Client: A phenylalanine on one strand of my target has binder side chains clustered all around it. The target is an RsmD family RNA methyltransferase from Prevotellaceae, and the binder is a 91-residue minibinder.

Target sequence: MGEGGASLHAAQQPDRDQRAFDFIFADPPYSLPNLPDIPQLVLQSGLLAPGGVFVFEHGKQNDFSSHPCFREHRAYGSVNFSIFTT

Starting design: GRPYPPENLLPNDEGTSLEQRVARLLIALDIAEELAGLDTRASRKVVERYPYKHIRPDPAEPLSEAELDALLDSPAVRSLRRIYERVRNAQ

Folding the sequences together gives this model.
């Protein structure tokens, strides 16, 4: 869809105030320049509602475990998910 | 949550199929249910509706690009696209 691997995060329930979502999944292409900047940009944008879950797909070379909102990392072969909550 | 088969979790390298991306999304929804107790039924219905005719390649007539854009165009997707473009063009 669109260029450059824009994520198809399924429309989650409409946010409670129509400005934020309970669930976000982002799967950018691994070749995207500055990919490590994406989680902070998403988390500071107000897109994720309190108590929501943001799942970010990345390669094994990325480590987000020091981010204040980081909750957990899961690996499935060469695919990695970092999970953030607020 | 239940993991999808490992072959459907290949790195997203611009050649990732819609089917693979949907499979990864379903795993992410499983994680959201497990870690936060989120009710993902609505999200799963959207995923099943949007690409279903075209994830199973036979014998569906493809949705047009405009129809796909209308089904997938949401404030969150638009915001993610803008973020991706910002990081792609950062120089």

Consultant: That is target F23. Binder helix 1 lies across it and neighbouring strand residues, while helix 4 reaches target I38, L41 and V42. All structures and outcomes here are computed predictions, plausible but unconfirmed by measurement. Each design is compared with the working design, the best so far.

Client: What does A32N/A42G do?

Consultant: It ranks far lower, with no reliable binding pose. Binder A32, in helix 1, sat against target F23 and V53, a greasy patch that probably disfavors a polar amide. Glycine could also weaken helix 2, where A42 had no lasting target contact.

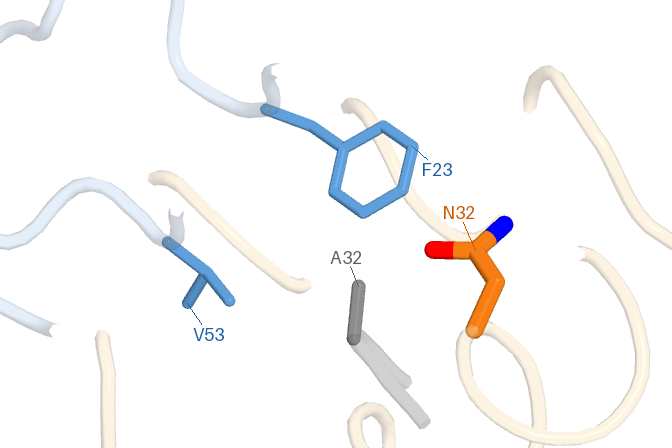
A32N beside target F23 and V53, with the old side chain gray, the new one orange and target residues blue. Each close-up shows one of several predicted models, with close polar atoms joined by dashes; a bond that most other predictions lack is treated as absent in the text.

Client: And R24Y/V77H?

Consultant: Predicted affinity falls sharply, and the binder's placement becomes uncertain. Binder R24, in helix 1, lay on target F25 and formed a salt bridge with target E57, which tyrosine cannot reproduce. That may matter more than replacing binder V77, which only grazed target S7.

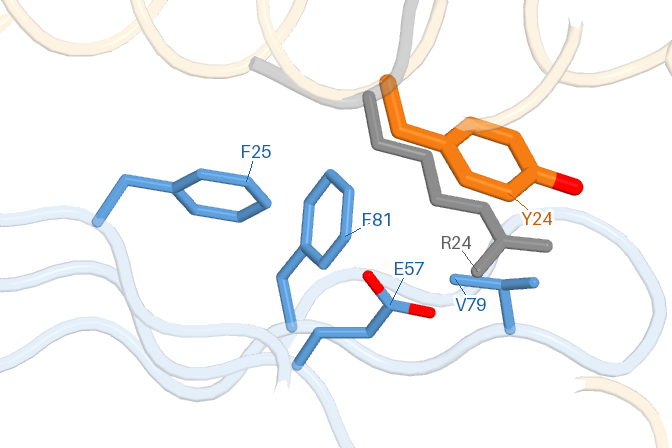
R24Y with target F25, E57, V79 and F81.

Client: How about L29F/E34Q/V46G?

Consultant: This is expected to be a much weaker binder, and no convincing complex emerges. In helix 1, L29 touched target F23 and E34 paired with target R74. Added bulk, lost charge or a glycine loosening helix 2 could each be responsible.

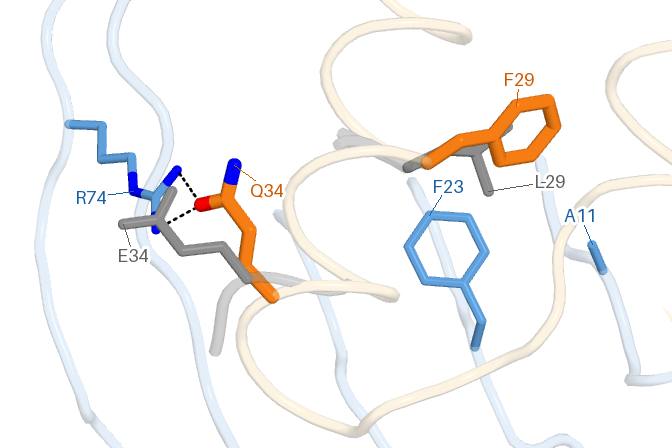
L29F/E34Q with target A11, F23 and R74.

Client: What happens with N12F/L25K/L72I?

Consultant: It ranks lower, and the binder shifts. Loop residue N12 hydrogen-bonded to the target backbone at D27, P28 and Y30; phenylalanine rests on target V79 instead. Binder K25 keeps target F25 but trades H9 and F23 for a salt bridge to D27, and binder I72 loses target L8. The missing loop bonds are a plausible cause, though not an isolated one.

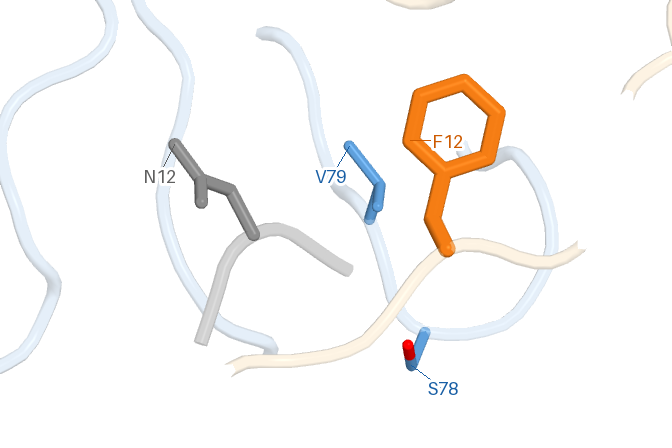
N12F near target S78 and V79, with the old binder overlaid on the new pose.

Client: And L72I/Y84F?

Consultant: It is predicted to bind more weakly. In helix 3, position 72 again loses target L8. In helix 4, Y84 touched target A6, P28, L32 and I38 and bonded to the backbone of D27; phenylalanine keeps only P28. The binder also moves, and either substitution could be the cause.

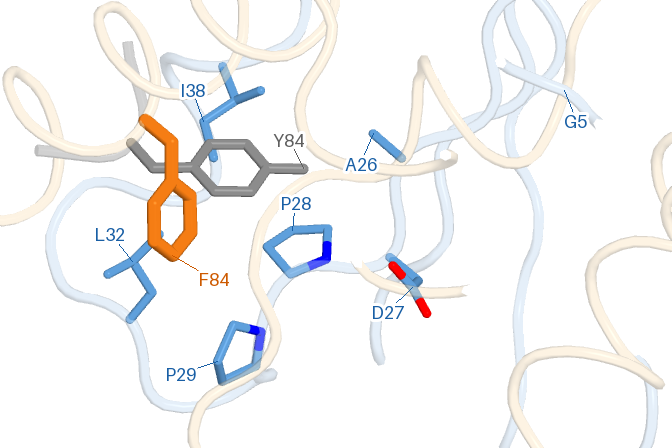
Y84F with target D27, P28, L32 and I38.

Client: What about A76G/L80Q, both in helix 4?

Consultant: That design ranks much lower and lacks a dependable pose. Binder A76 touched target F21, and binder L80 touched target A26. Glycine favors helices less than alanine, and glutamine makes a hydrophobic contact polar, so both may hurt.

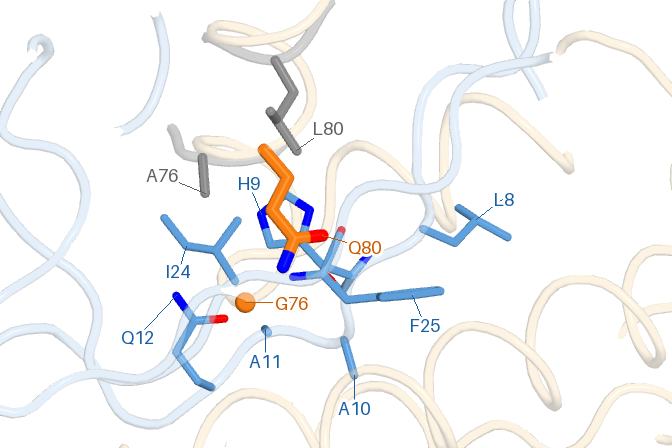
A76G/L80Q overlaid on the earlier pose, near target L8, H9, I24 and F25.

Client: And L80Q/A90G?

Consultant: It is predicted to bind far worse, again without a clear placement. Binder A90 only brushed target N34. The shared L80Q suggests that position 80 needs a hydrophobic side chain, although both designs also put glycine into helix 4.

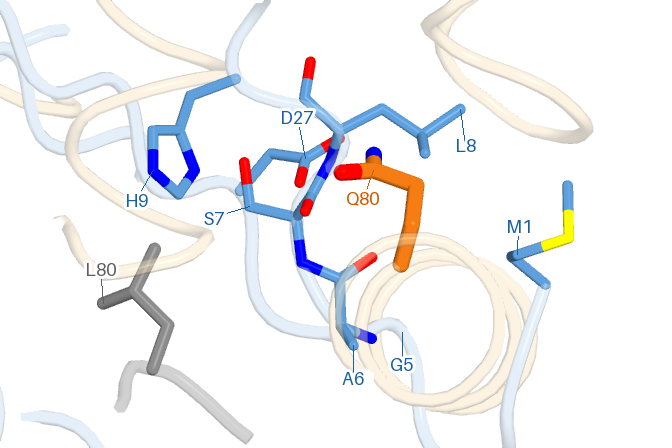
L80Q overlaid on the earlier pose, near target A6, L8 and D27.

Client: How does P11Y/I31E fare?

Consultant: Predicted affinity falls steeply, leaving no trustworthy pose. Binder I31, in helix 1, nestled among target R74, F81 and I83, where burying a carboxylate is probably costly despite the arginine. Replacing binder P11 may also disturb the loop against target Y30 and S78.

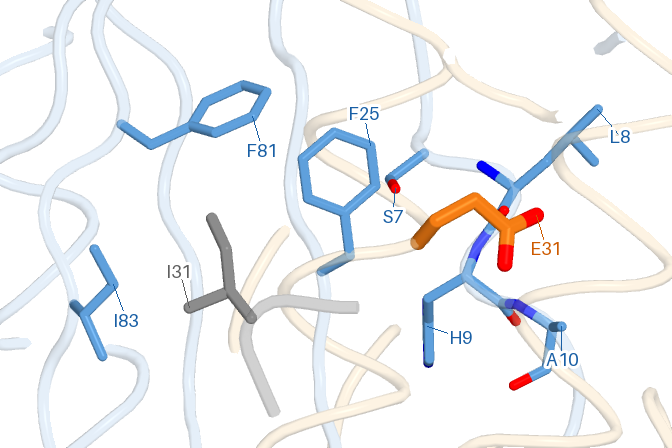
I31E overlaid on the earlier pose, near target F25, F81 and I83.

Client: What does R56W/D58M/R88E do?

Consultant: It ranks higher and becomes the working design. Binder R56 and D58, in strand 1, had no stable target contact. Now the binder repositions, W56 pairs backbone to backbone with target F25, and M58 does likewise with target F23 while also lying against it. Hydrophobic side chains may help this strand settle beside the target's aromatic one. In helix 4, E88 retains the contact with target L32, and L80 moves from target A26 to F21 and L47.

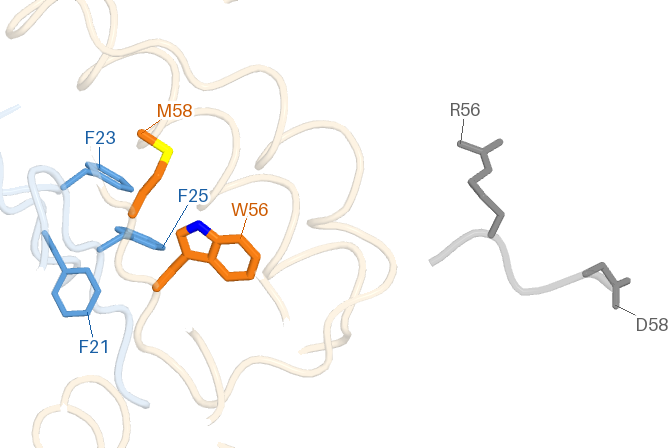
R56W/D58M with target F21, F23 and F25, the old binder overlaid on the new pose.

Client: From there, what about P5L/A76L?

Consultant: It is expected to be a far weaker binder. Position 76 moves from target F21 to L47 as the pose changes. Binder L80 loses target I24 and L47, and binder I83 loses target L41, so leucine may be displacing helix 4. Loop position 5 makes no lasting contact either way.

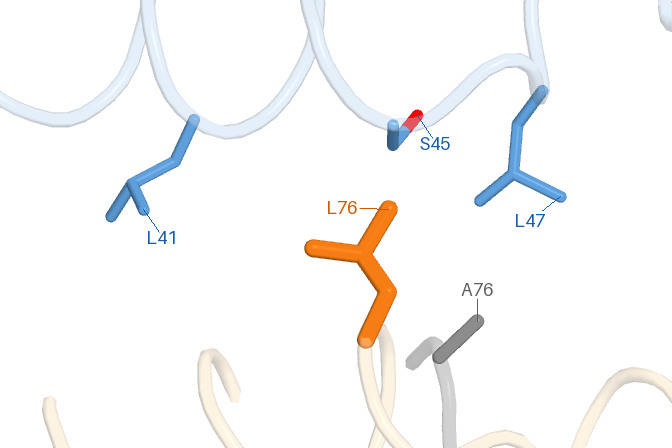
A76L with target L41, S45 and L47, the old binder overlaid on the new pose.

Client: And P5Y/L71T?

Consultant: Predicted affinity falls. Binder position 71, in helix 3, still touches target F21, and position 5 remains free, so the contacts do not explain it. Threonine may cover the ring less well, or the loop may miss proline's rigidity.

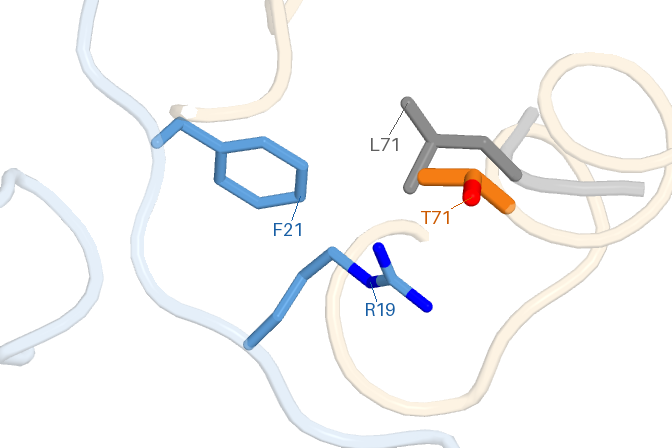
L71T with target R19 and F21.

Client: What happens with M58Y/Q91E?

Consultant: It ranks lower. Tyrosine keeps methionine's backbone bond and packing with target F23, the previously free binder terminus just grazes target N34, and binder Y84 gains target P29. These contacts offer no clear reason.

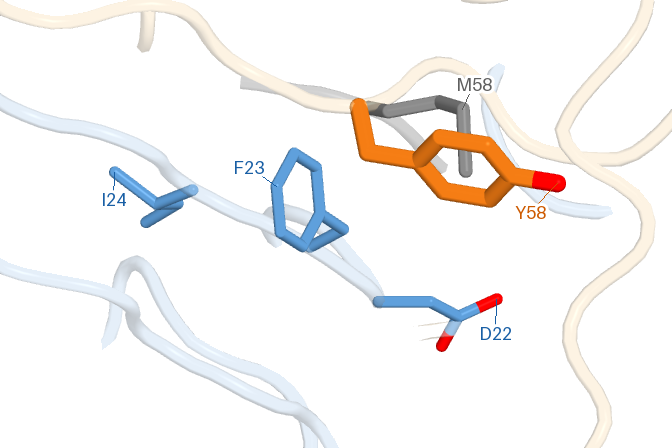
M58Y with target D22, F23 and I24, the old binder overlaid on the new pose.

Client: How about P57V/Y84V?

Consultant: It is predicted to bind more tightly, and both substitutions carry forward. Binder V57 touches target F21 as proline did, but valine generally suits a strand better. Binder V84 keeps target P28 while giving up A26, I38 and the backbone bond to D27, so that bond appears dispensable here. Elsewhere, binder L9 gains a hydrogen bond to target S78, while binder L29 loses target F23. Neither substitution can take sole credit.

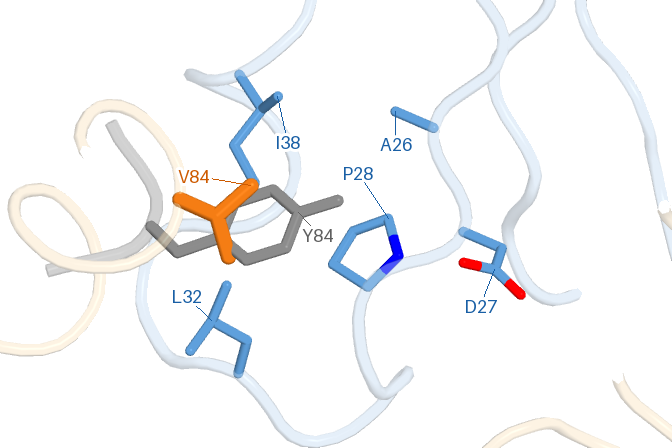
Y84V with target A26, D27, P28 and I38.

Client: And L25V/H54K?

Consultant: That ranks far lower. Binder H54, just before strand 1, hydrogen-bonded to the backbone of target D27 and lay against P28 and P29. Lysine scarcely reaches target D27, whereas binder position 25 still touches target F25. Losing the histidine's fit seems the likelier cause.

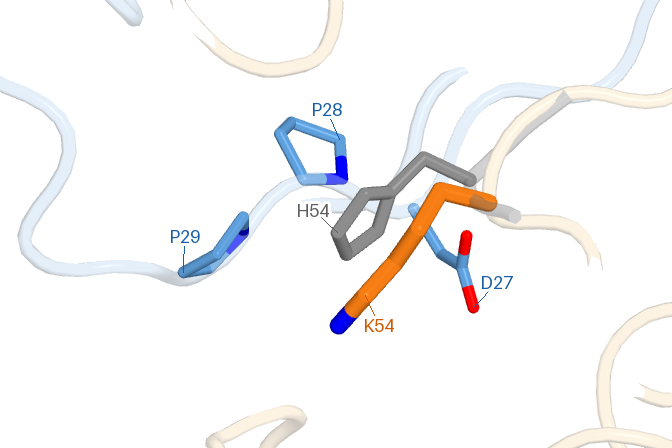
H54K with target D27, P28 and P29.

Client: What does P51A/V57P/S79A do?

Consultant: It is predicted to bind worse. The restored proline still meets target F21 but may suit the strand poorly. Binder position 51 makes no lasting contact, and position 79 loses a faint one with target L47. Binder Y52 also lets go of target D27, and binder L9 loses its bond to target S78.

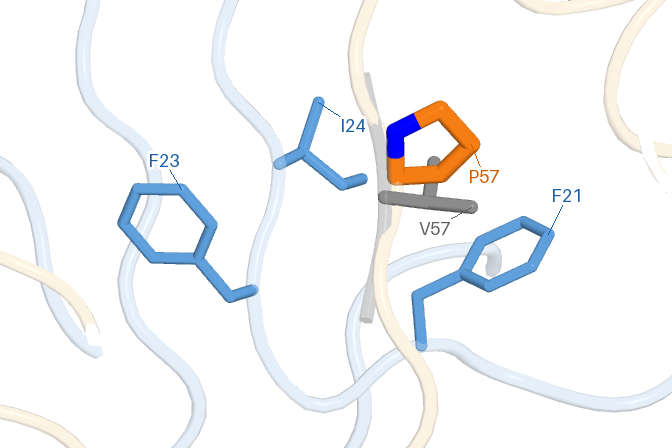
V57P with target F21, F23 and I24.

Client: And L25V/A28M/Y52F?

Consultant: This is expected to be a weaker binder. Binder V25 loses target F25, while M28 keeps alanine's contacts with target F23 and F25. Binder F52 lacks the hydroxyl that probably bonded to target D27, and leaves both that residue and F25. Binder N12 also detaches from target P28 and Y30, so several losses may contribute.

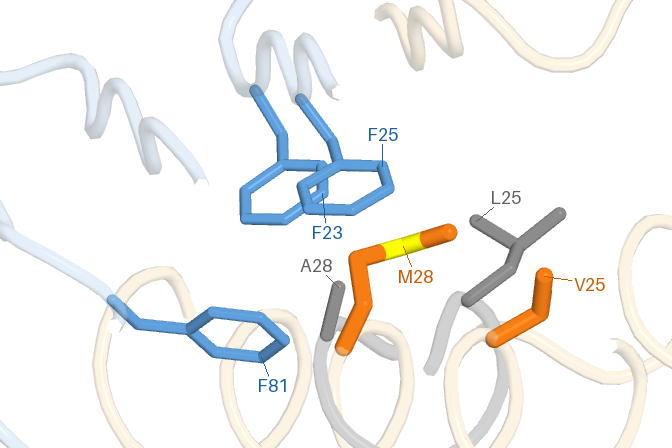
L25V/A28M with target F23, F25 and F81.

Client: What about L25K/A32V, both in helix 1?

Consultant: Predicted affinity rises, making this the working design. Binder A32 was by now touching only target F23; valine reaches V53 too, and binder L29 regains target F23. Binder K25 stays on target F25, presumably through its long hydrocarbon stem. Some contacts elsewhere are lost, but better filling of the greasy patch may outweigh them, though valine's effect is not isolated.

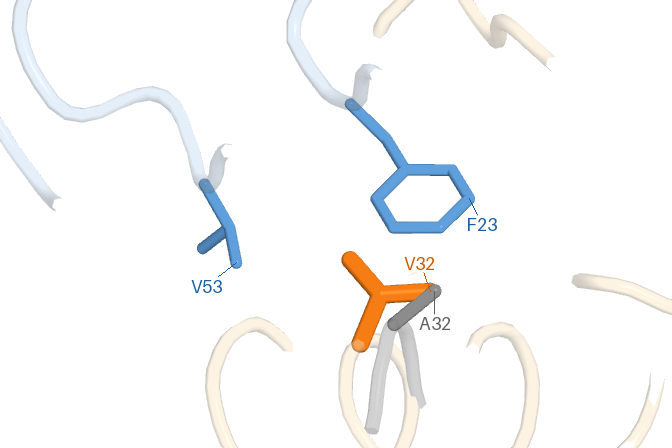
A32V with target F23 and V53.

Client: How does L71Q/V77W fare?

Consultant: It is predicted to bind much more weakly. Binder L71 and V77, from helices 3 and 4, both pressed on target F21, and their replacements hardly reach it. Glutamine is probably too polar and tryptophan too bulky. Binder L80 also loses target V42, and binder V84 loses target P28.

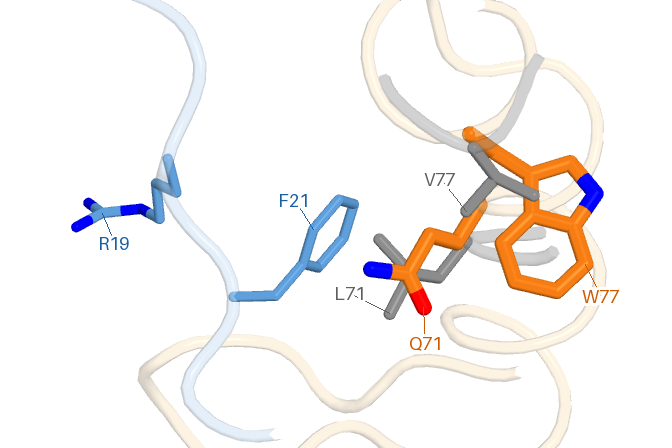
L71Q/V77W with target R19 and F21.

Client: Which design is best overall?

Consultant: The one carrying L25K/A32V/R56W/P57V/D58M/Y84V/R88E. It ranks far higher than the start, and its interface is confidently predicted.

Final design: GRPYPPENLLPNDEGTSLEQRVARKLIALDIVEELAGLDTRASRKVVERYPYKHIWVMPAEPLSEAELDALLDSPAVRSLRRIVERVENAQ

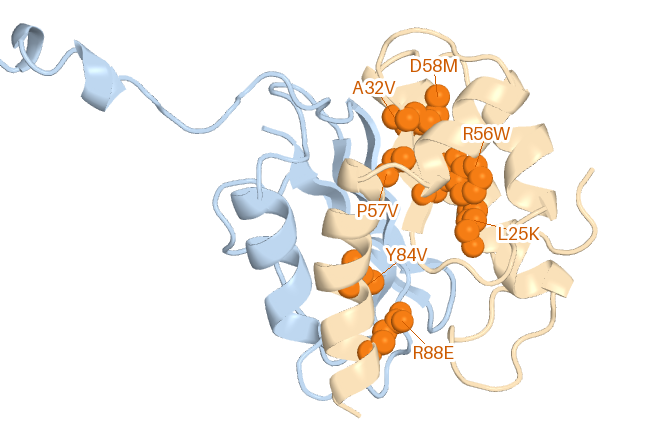
The final complex, with the target pale blue, the binder pale orange and side chains that differ from the start as orange spheres.

Client: So what does this target want from a binder?

Consultant: The predictions favor a binder strand paired with the target backbone from D22 to D27, with H54 against the target's prolines and hydrophobic W56, V57 and M58 following. On helix 1, they favor nonpolar I31 against target F81 and I83, compact V32 against target F23 and V53, and charged R24 and E34 opposite target E57 and R74. Binder N12 supplies a polar link to the target backbone. Modest aliphatic side chains suit the rest: binder L71, A76 and V77 around target F21, binder L80 against target I24, V42 and L47, and binder V84 on target P28.

The predictions disfavor polar side chains at binder positions 31, 32, 71 and 80, extra bulk at 76 and 77, proline in the strand, glycine in the helices, and removal of H54 or either helix 1 salt bridge. Because the substitutions came in groups, each of these preferences remains an inference.